The target was a DUF503 domain-containing protein from Phycisphaerae.

Target sequence: MLIGILQFDIHIHDSRSLKDKRRVILALKDRLHREHQAAVAEIAHQDTLNLARLGLAIVGSDGKHVGQTLDRLVEKIRTTVAGEAELGEVTRKVAHIESMRNVSESKDDADTATLADEMAARARELLGD

Starting minibinder sequence: MTLMELLEEILEESPDFVIVIAKAIKEYGKRMGNDKKILKEGMKVFQMGFEEPEKQEKEKRNN

Structure prediction before any mutation:
């Protein structure tokens, strides 16, 4: 299992408020989620009106496919924000996950289910869903 | 690189980004037919984002 990571900067033209910035970022997040099922978070520069650093992650089983998907995402981001912002620095990472390690199976399935519900609610809050 | 090495690097900068990674793993596990091993990995990653130490040293003013 492989994780593809993109971290990227968005330089927002003529932003006059954090509301203007948020509109651009939310439109991008919605588009990437709908078309590539990629979750996006603002990871830095939250207090800066004309700059945002965002991050996304995808998971796949084939490193070439993950890499190609990241390339498509970069182009999608550039075209999606065009006119209102400019794509700046982009950082890519691909990590190999060895998920076949036998982690001891705890009998805490009930705790796992409760944690899953909490995760969904917290993620909804953090990601603006 | 290993998942833990990646997460330690990212967690230092943005716990919210760690949560994004956890969601991506969970969504992948659902696509693989609700693979419980993958879903458990996503939950462990998610816990790392929640269990970031208390931000009491972040008494920086929210200016």
């Amino acid at each position: 299992m492989l994780i593809g990571i993109l971290q990227f900067d968005i330089h927002i033209h003529d932003s006059r408020s954090l509301k203007d910035k948020r509109r651009v970022i939310l439109a991008l997040k919605d588009r990437l989620h709908r078309e590539h099922q990629a979750a996006v978070a603002e990871i830095a520069h939250q207090d800066t009106l004309n700059l945002a650093r965002l991050g996304l992650a995808i998971v796949g089983s084939d490193g070439k496919h993950v890499g190609q998907t990241l390339d498509r995402l970069v182009e999608k981001i550039r075209t999606t924000v065009a006119g209102e912002a400019e794509l700046g620095e982009v950082t890519r990472k691909v990590a190999h996950i060895e998920s076949m390690r036998n982690v001891s199976e705890s009998k805490d399935d009930a705790d796992t289910a409760t944690l899953a519900d909490e995760m969904a609610a917290r993620a909804r809050e953090l990601l603006g869903d | 690189m290993t998942l833990m090495e990646l997460l330690e690097e990212i967690l230092e900068e943005s716990p919210d980004f760690v949560i994004v990674i956890a969601k991506a793993i969970k969504e992948y596990g659902k696509r693989m037919g609700n693979d419980k091993k993958i879903l458990k990995e996503g939950m462990k990653v998610f816990q790392m984002g929640f269990e970031e130490p208390e931000k009491q040293e972040k008494e920086k003013r929210n200016n």

All structures and effects on binding reported here were computed, not measured in an experiment.

## Mutant 1: L3H and K40Y

In the starting binder, the initial working design, L3 in helix 1 rested against target I97, while K40 in helix 3 grazed target S106. Predicted binding was weaker with L3H and K40Y. The mutant could not be placed reliably, leaving the cause uncertain.

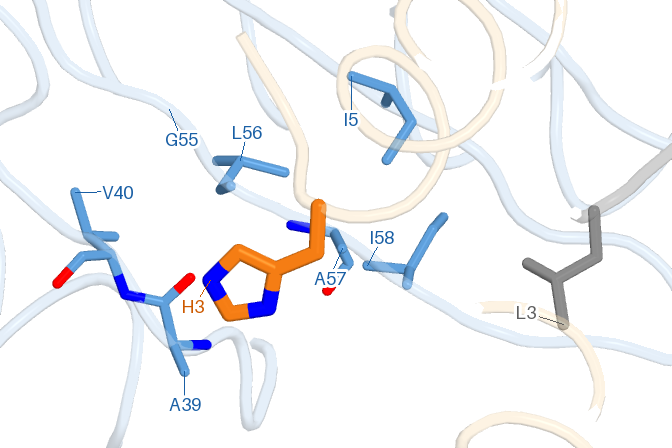
L3H overlaid on the earlier pose near target I5, L56 and A57, with the old side chain gray, the new orange and target residues blue. Only one of the repeated predictions is pictured each time, with dashes for its possible hydrogen bonds; some don't hold up in repeat predictions, and the text doesn't count them.

## Mutant 2: Y28M and F50Q

Y28M replaced a helix 2 ring lying against target M1, V59 and G60, and F50Q a helix 3 ring against target R122. The pair underperformed in silico, with no dependable pose. Lost aromatic packing at either site may have contributed.

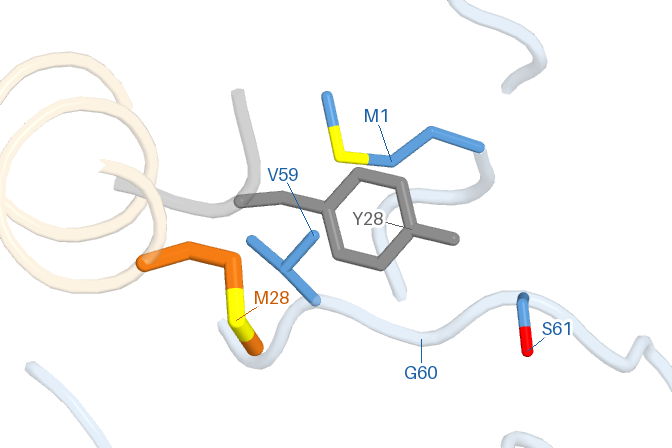
Y28M beside target M1, V59 and G60.

## Mutant 3: F17H

F17H altered a helix 2 residue seated on target strand residues I5, Q7, I43, G55 and L56. Predicted affinity was lower, and the binding mode was unresolved. The polar imidazole probably suited this largely nonpolar patch poorly.

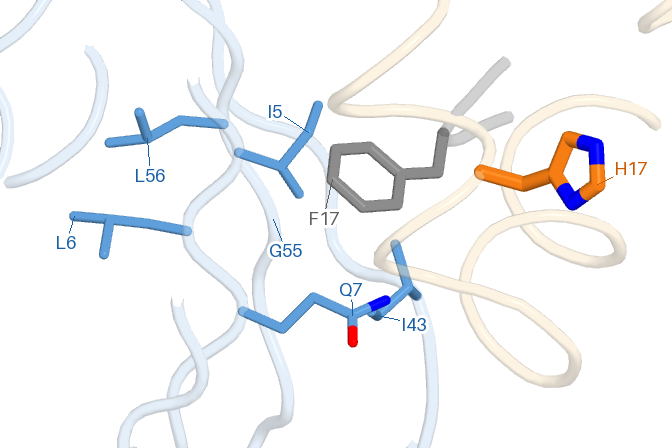
F17H overlaid on the earlier pose near target I5, Q7 and I43.

## Mutant 4: I25H

Binder I25, further along helix 2, touched target I3. I25H brought a predicted loss. No clear pose emerged, perhaps because burying histidine against an aliphatic side chain leaves its nitrogens without hydrogen-bond partners.

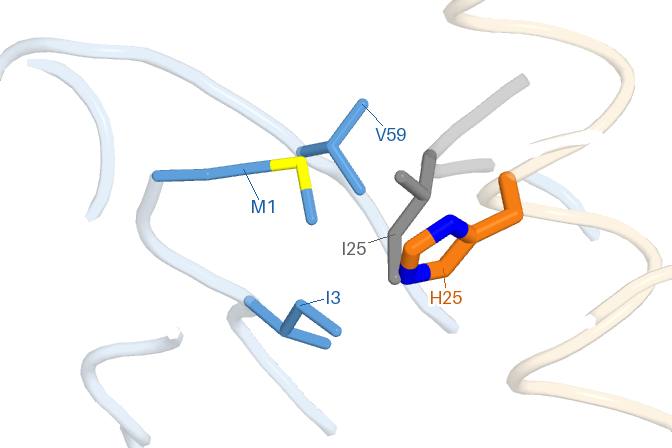
I25H beside target M1, I3 and V59.

## Mutant 5: D16L

D16L replaced a helix 2 aspartate that only brushed target A41. The predicted gain was large, and this mutant became the working design. L16 met target I43, L126 and L127, suggesting that leucine bridged nonpolar strand and helix surfaces as a carboxylate could not. Binder I19 also reached target L127 and binder E27 hydrogen-bonded to target H33, while binder S14 left target I43.

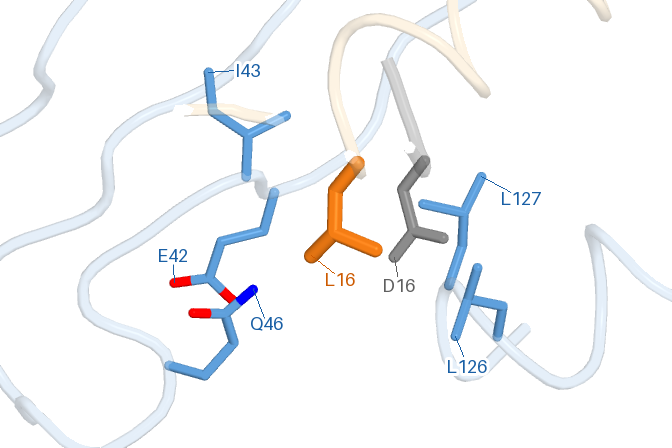
D16L beside target I43, L126 and L127.

## Mutant 6: F17Y

F17Y added a hydroxyl to the ring now contacting target I5, L6, Q7, I43 and G55. Predicted binding was much weaker, and placement was uncertain. The site may have lacked room or a polar partner for the hydroxyl.

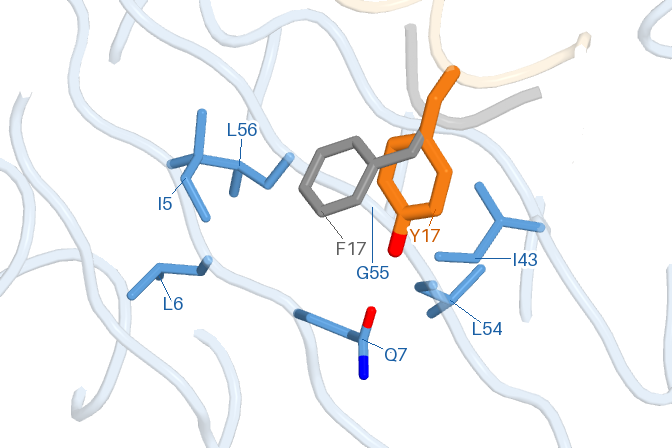
F17Y overlaid on the earlier pose near target Q7, I43 and G55.

## Mutant 7: L39N and E54F

In helix 3, L39 leaned on target T112 and A113, whereas E54 had no consistent target partner. Together, L39N and E54F greatly underperformed in silico. Neither new residue held a contact, and binder K30 lost its salt bridge to target D117. Lost leucine packing was a plausible cause, although the mutations were not separated.

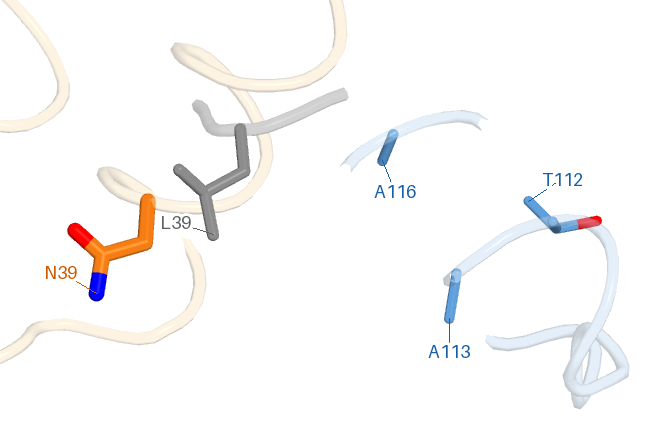
L39N beside target T112, A113 and A116.

## Mutant 8: F17L and E57K

F17L changed the ring amid target I5, L6, Q7, I43 and G55, and E57K a helix 3 residue without lasting target contact. Predicted affinity was far lower. L17 retained only target I5 and G55, K57 stayed unengaged, and the binder shifted, perhaps because leucine could not span the patch.

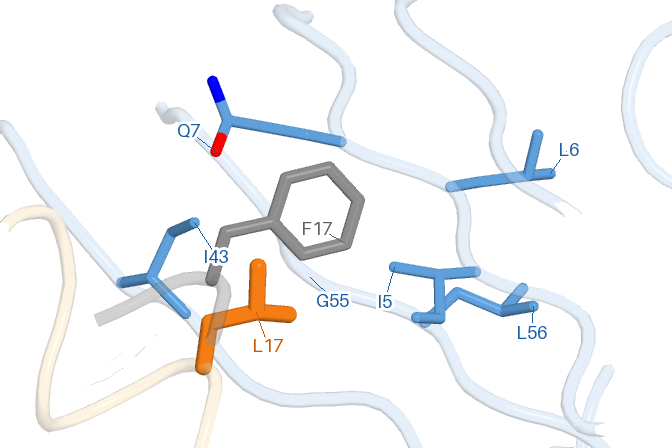
F17L beside target I5, Q7, I43 and G55.

## Mutant 9: F17N and F50Y

F17N, at the same strand patch, was combined with F50Y, whose original ring now lay along target M119, R122, A123 and L126. A large predicted loss followed, without a trustworthy pose. Both mutations added polarity at nonpolar contacts, so either could have been responsible.

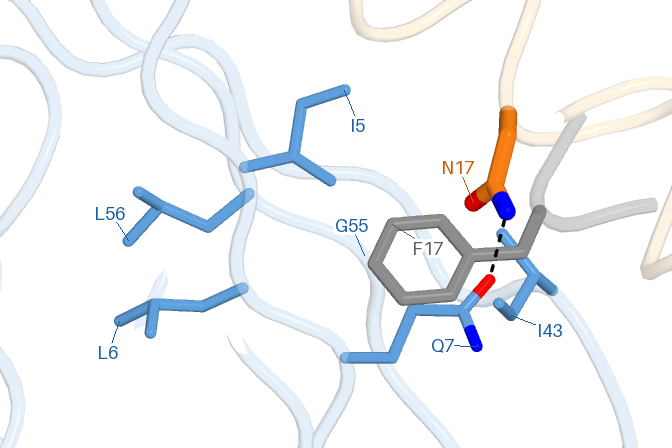
F17N beside target I5, Q7 and I43.

## Mutant 10: F50R

F50R alone replaced the ring facing target helix residues M119, R122, A123 and L126. Predicted binding was far weaker. R50 found no stable partner, the binder moved, and its K26 and K30 lost their salt bridges to target D117. Lost packing and repulsion from target R122 were likely reasons.

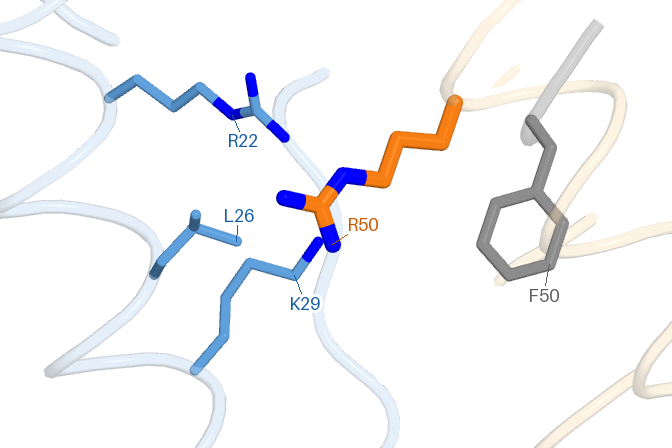
F50R with the old binder overlaid on the new pose, near target R22, L26 and K29.

## Mutant 11: V20L and K23V

In helix 2, V20 nestled among target A39, A41, L56 and L127, while K23 touched target A123 and formed a salt bridge with target D129. With V20L and K23V, predicted affinity fell steeply. L20 gained target V40 and G55 but lost L127, and V23 merely skimmed target A123. Crowding by leucine, the missing salt bridge, or both could account for this.

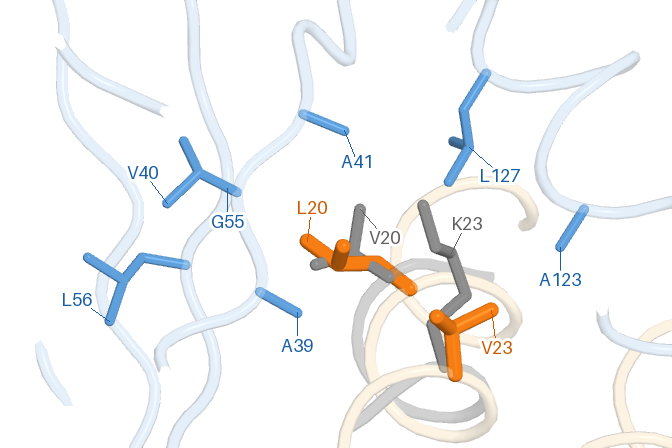
V20L and K23V beside target A39, A41, L56 and A123.

## Mutant 12: L39P

L39P replaced the leucine against target T112 and A113. The mutant underperformed in silico by a wide margin and had no well-defined pose. Proline lacks a backbone amide hydrogen and may have distorted helix 3 as well as removing packing.

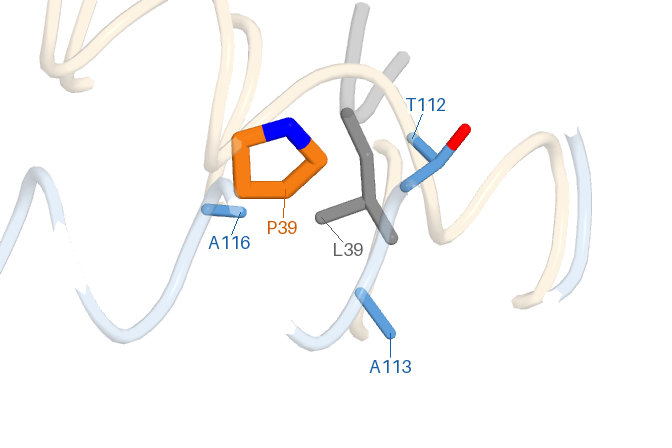
L39P overlaid on the earlier pose near target T112, A113 and A116.

## Mutant 13: L3F and M43I

Binder L3 touched target I97 and shared a backbone hydrogen bond with target H96, while M43 in helix 3 contacted target L115, A116 and M119. L3F with M43I produced a predicted loss. F3 added target I3, but binder residues 1 and 3 lost their backbone pairing with target H96, and I43 fell short of target M119. Either loss may have outweighed the added packing.

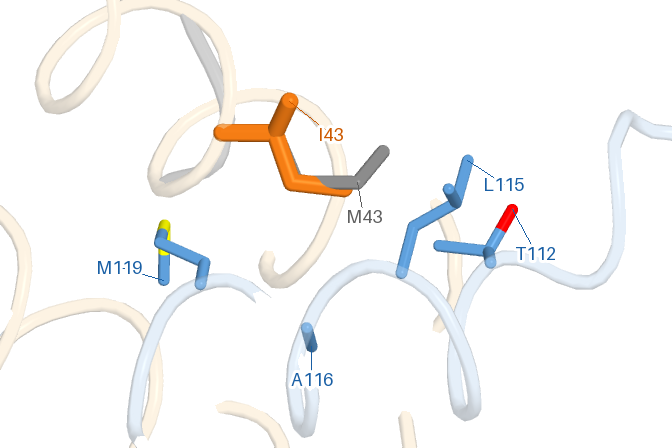
M43I beside target L115, A116 and M119.

## Mutant 14: F17L

F17L by itself replaced the ring against target I5, L6, Q7, I43 and G55. Predicted binding was much weaker. The reduced contacts and displaced pose matched mutant 8, indicating that F17L sufficed for that result without E57K.

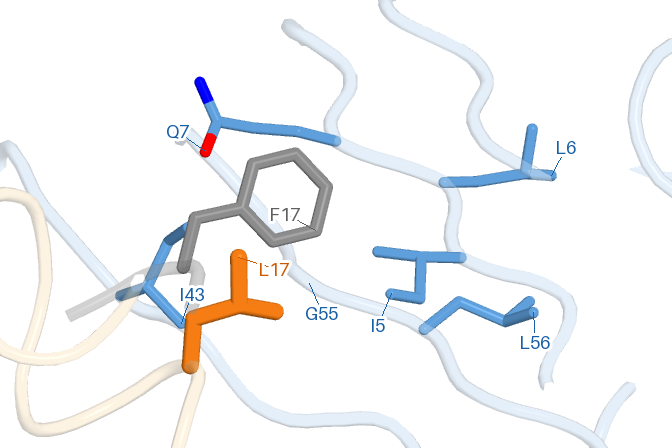
F17L beside target I5, L6, I43 and G55.

## Mutant 15: K26M and F50L

K26 in helix 2 contacted target A116 and A120 and paired with target D117, while F50 covered target M119, R122, A123 and L126. The mutant carrying K26M and F50L outperformed the working design in silico and replaced it. M26 lay against target M119 and A120, L50 kept only target R122, and binder L16 lost target L126 and L127. Methionine's nonpolar packing, with new contacts from binder K23 and L39, may have compensated, but neither mutation was tested alone.

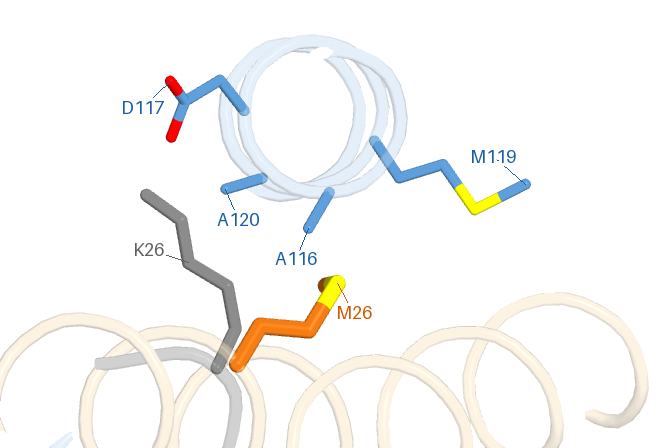
K26M beside target D117, M119 and A120.

## Mutant 16: L6V and I21K

L6V shortened a helix 1 residue touching target I5 and A95, and I21K changed a helix 2 residue touching target I3 and I5. Predicted affinity dropped sharply, and no reliable pose was found. Burying a charge was a likely penalty, though valine's shorter reach may also have mattered.

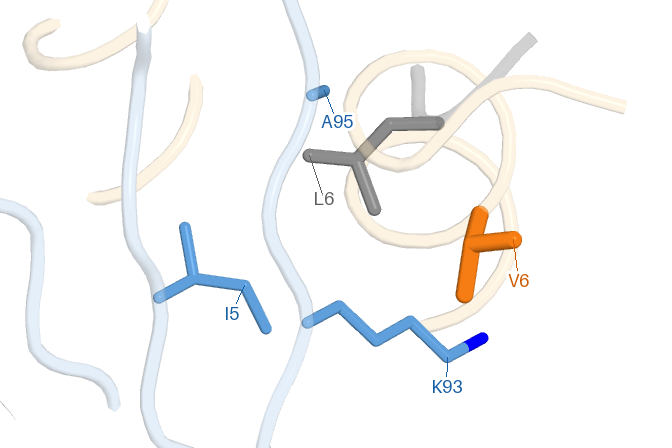
L6V overlaid on the earlier pose near target I5, K93 and A95.

## Mutant 17: F17M and F46E

Binder F17 contacted target I5, Q7, I43 and G55, and F46 in helix 3 contacted target M119, R122, A123 and L126. F17M with F46E left predicted binding essentially unchanged, and neither was kept. M17 preserved the ring's partners, perhaps because methionine reaches further than leucine. E46 retained target M119 and formed a salt bridge with target R122, while binder L50 picked up target L126. Offsetting effects could not be excluded.

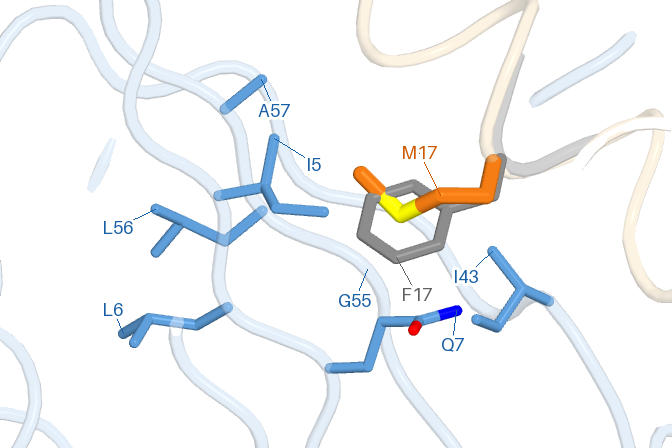
F17M beside target I5, Q7, I43 and G55.

## Mutant 18: I25L

I25L exchanged the isoleucine against target I3 for its isomer. Predicted affinity was about the same, so the working design stood. L25 touched target I3 and V59, suggesting that either aliphatic shape fitted.

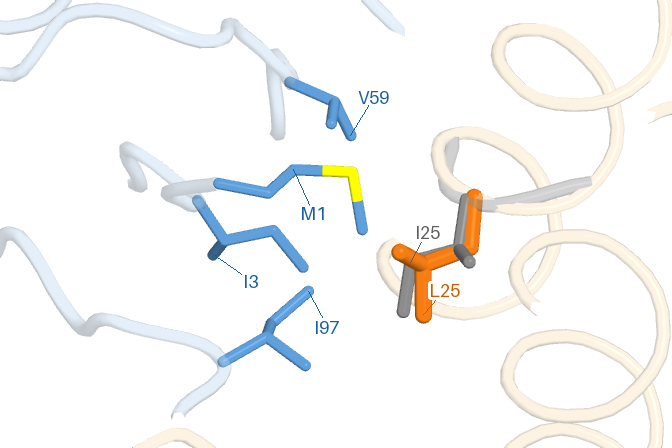
I25L beside target I3 and V59.

## The resulting design and the target's preferences

The best design was mutant 15, carrying D16L, K26M and F50L. Its interface was confidently modelled, and its predicted binding was far stronger than that of the start.

Final sequence: MTLMELLEEILEESPLFVIVIAKAIMEYGKRMGNDKKILKEGMKVFQMGLEEPEKQEKEKRNN

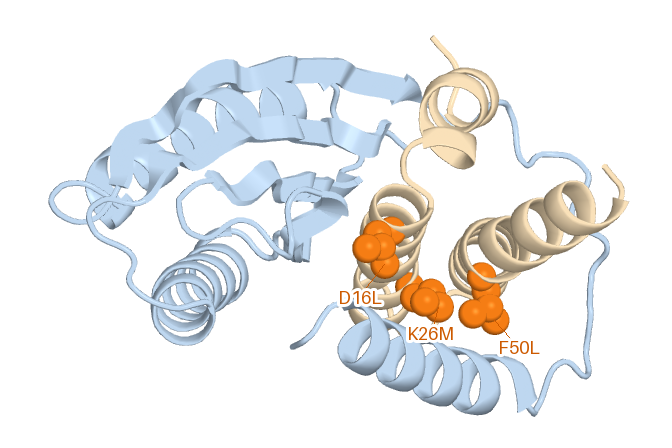
The final complex, with the target pale blue, the binder pale orange and side chains differing from the start as orange spheres.

The predictions favored a nonpolar helix 2 face against the target's strands, formed by binder positions 16, 17, 20, 21, 25 and 28. Leucine in place of aspartate at 16 gave the clearest benefit. Position 17 favored a hydrophobic side chain with sufficient reach: phenylalanine, or methionine as tested alongside F46E. Position 25 accepted isoleucine or leucine. Evidence for keeping binder V20, I21, K23 and Y28, and L3 and L6 in helix 1, came only from paired mutations.

Against the target's helix, the predictions favored binder L39 and, again from paired mutations, M43 and the combination of M26 with L50. Position 46 accommodated phenylalanine or, alongside F17M, a glutamate paired with target R122. The predictions argued against histidine, tyrosine or leucine at 17, histidine at 25, proline at 39 and arginine at 50.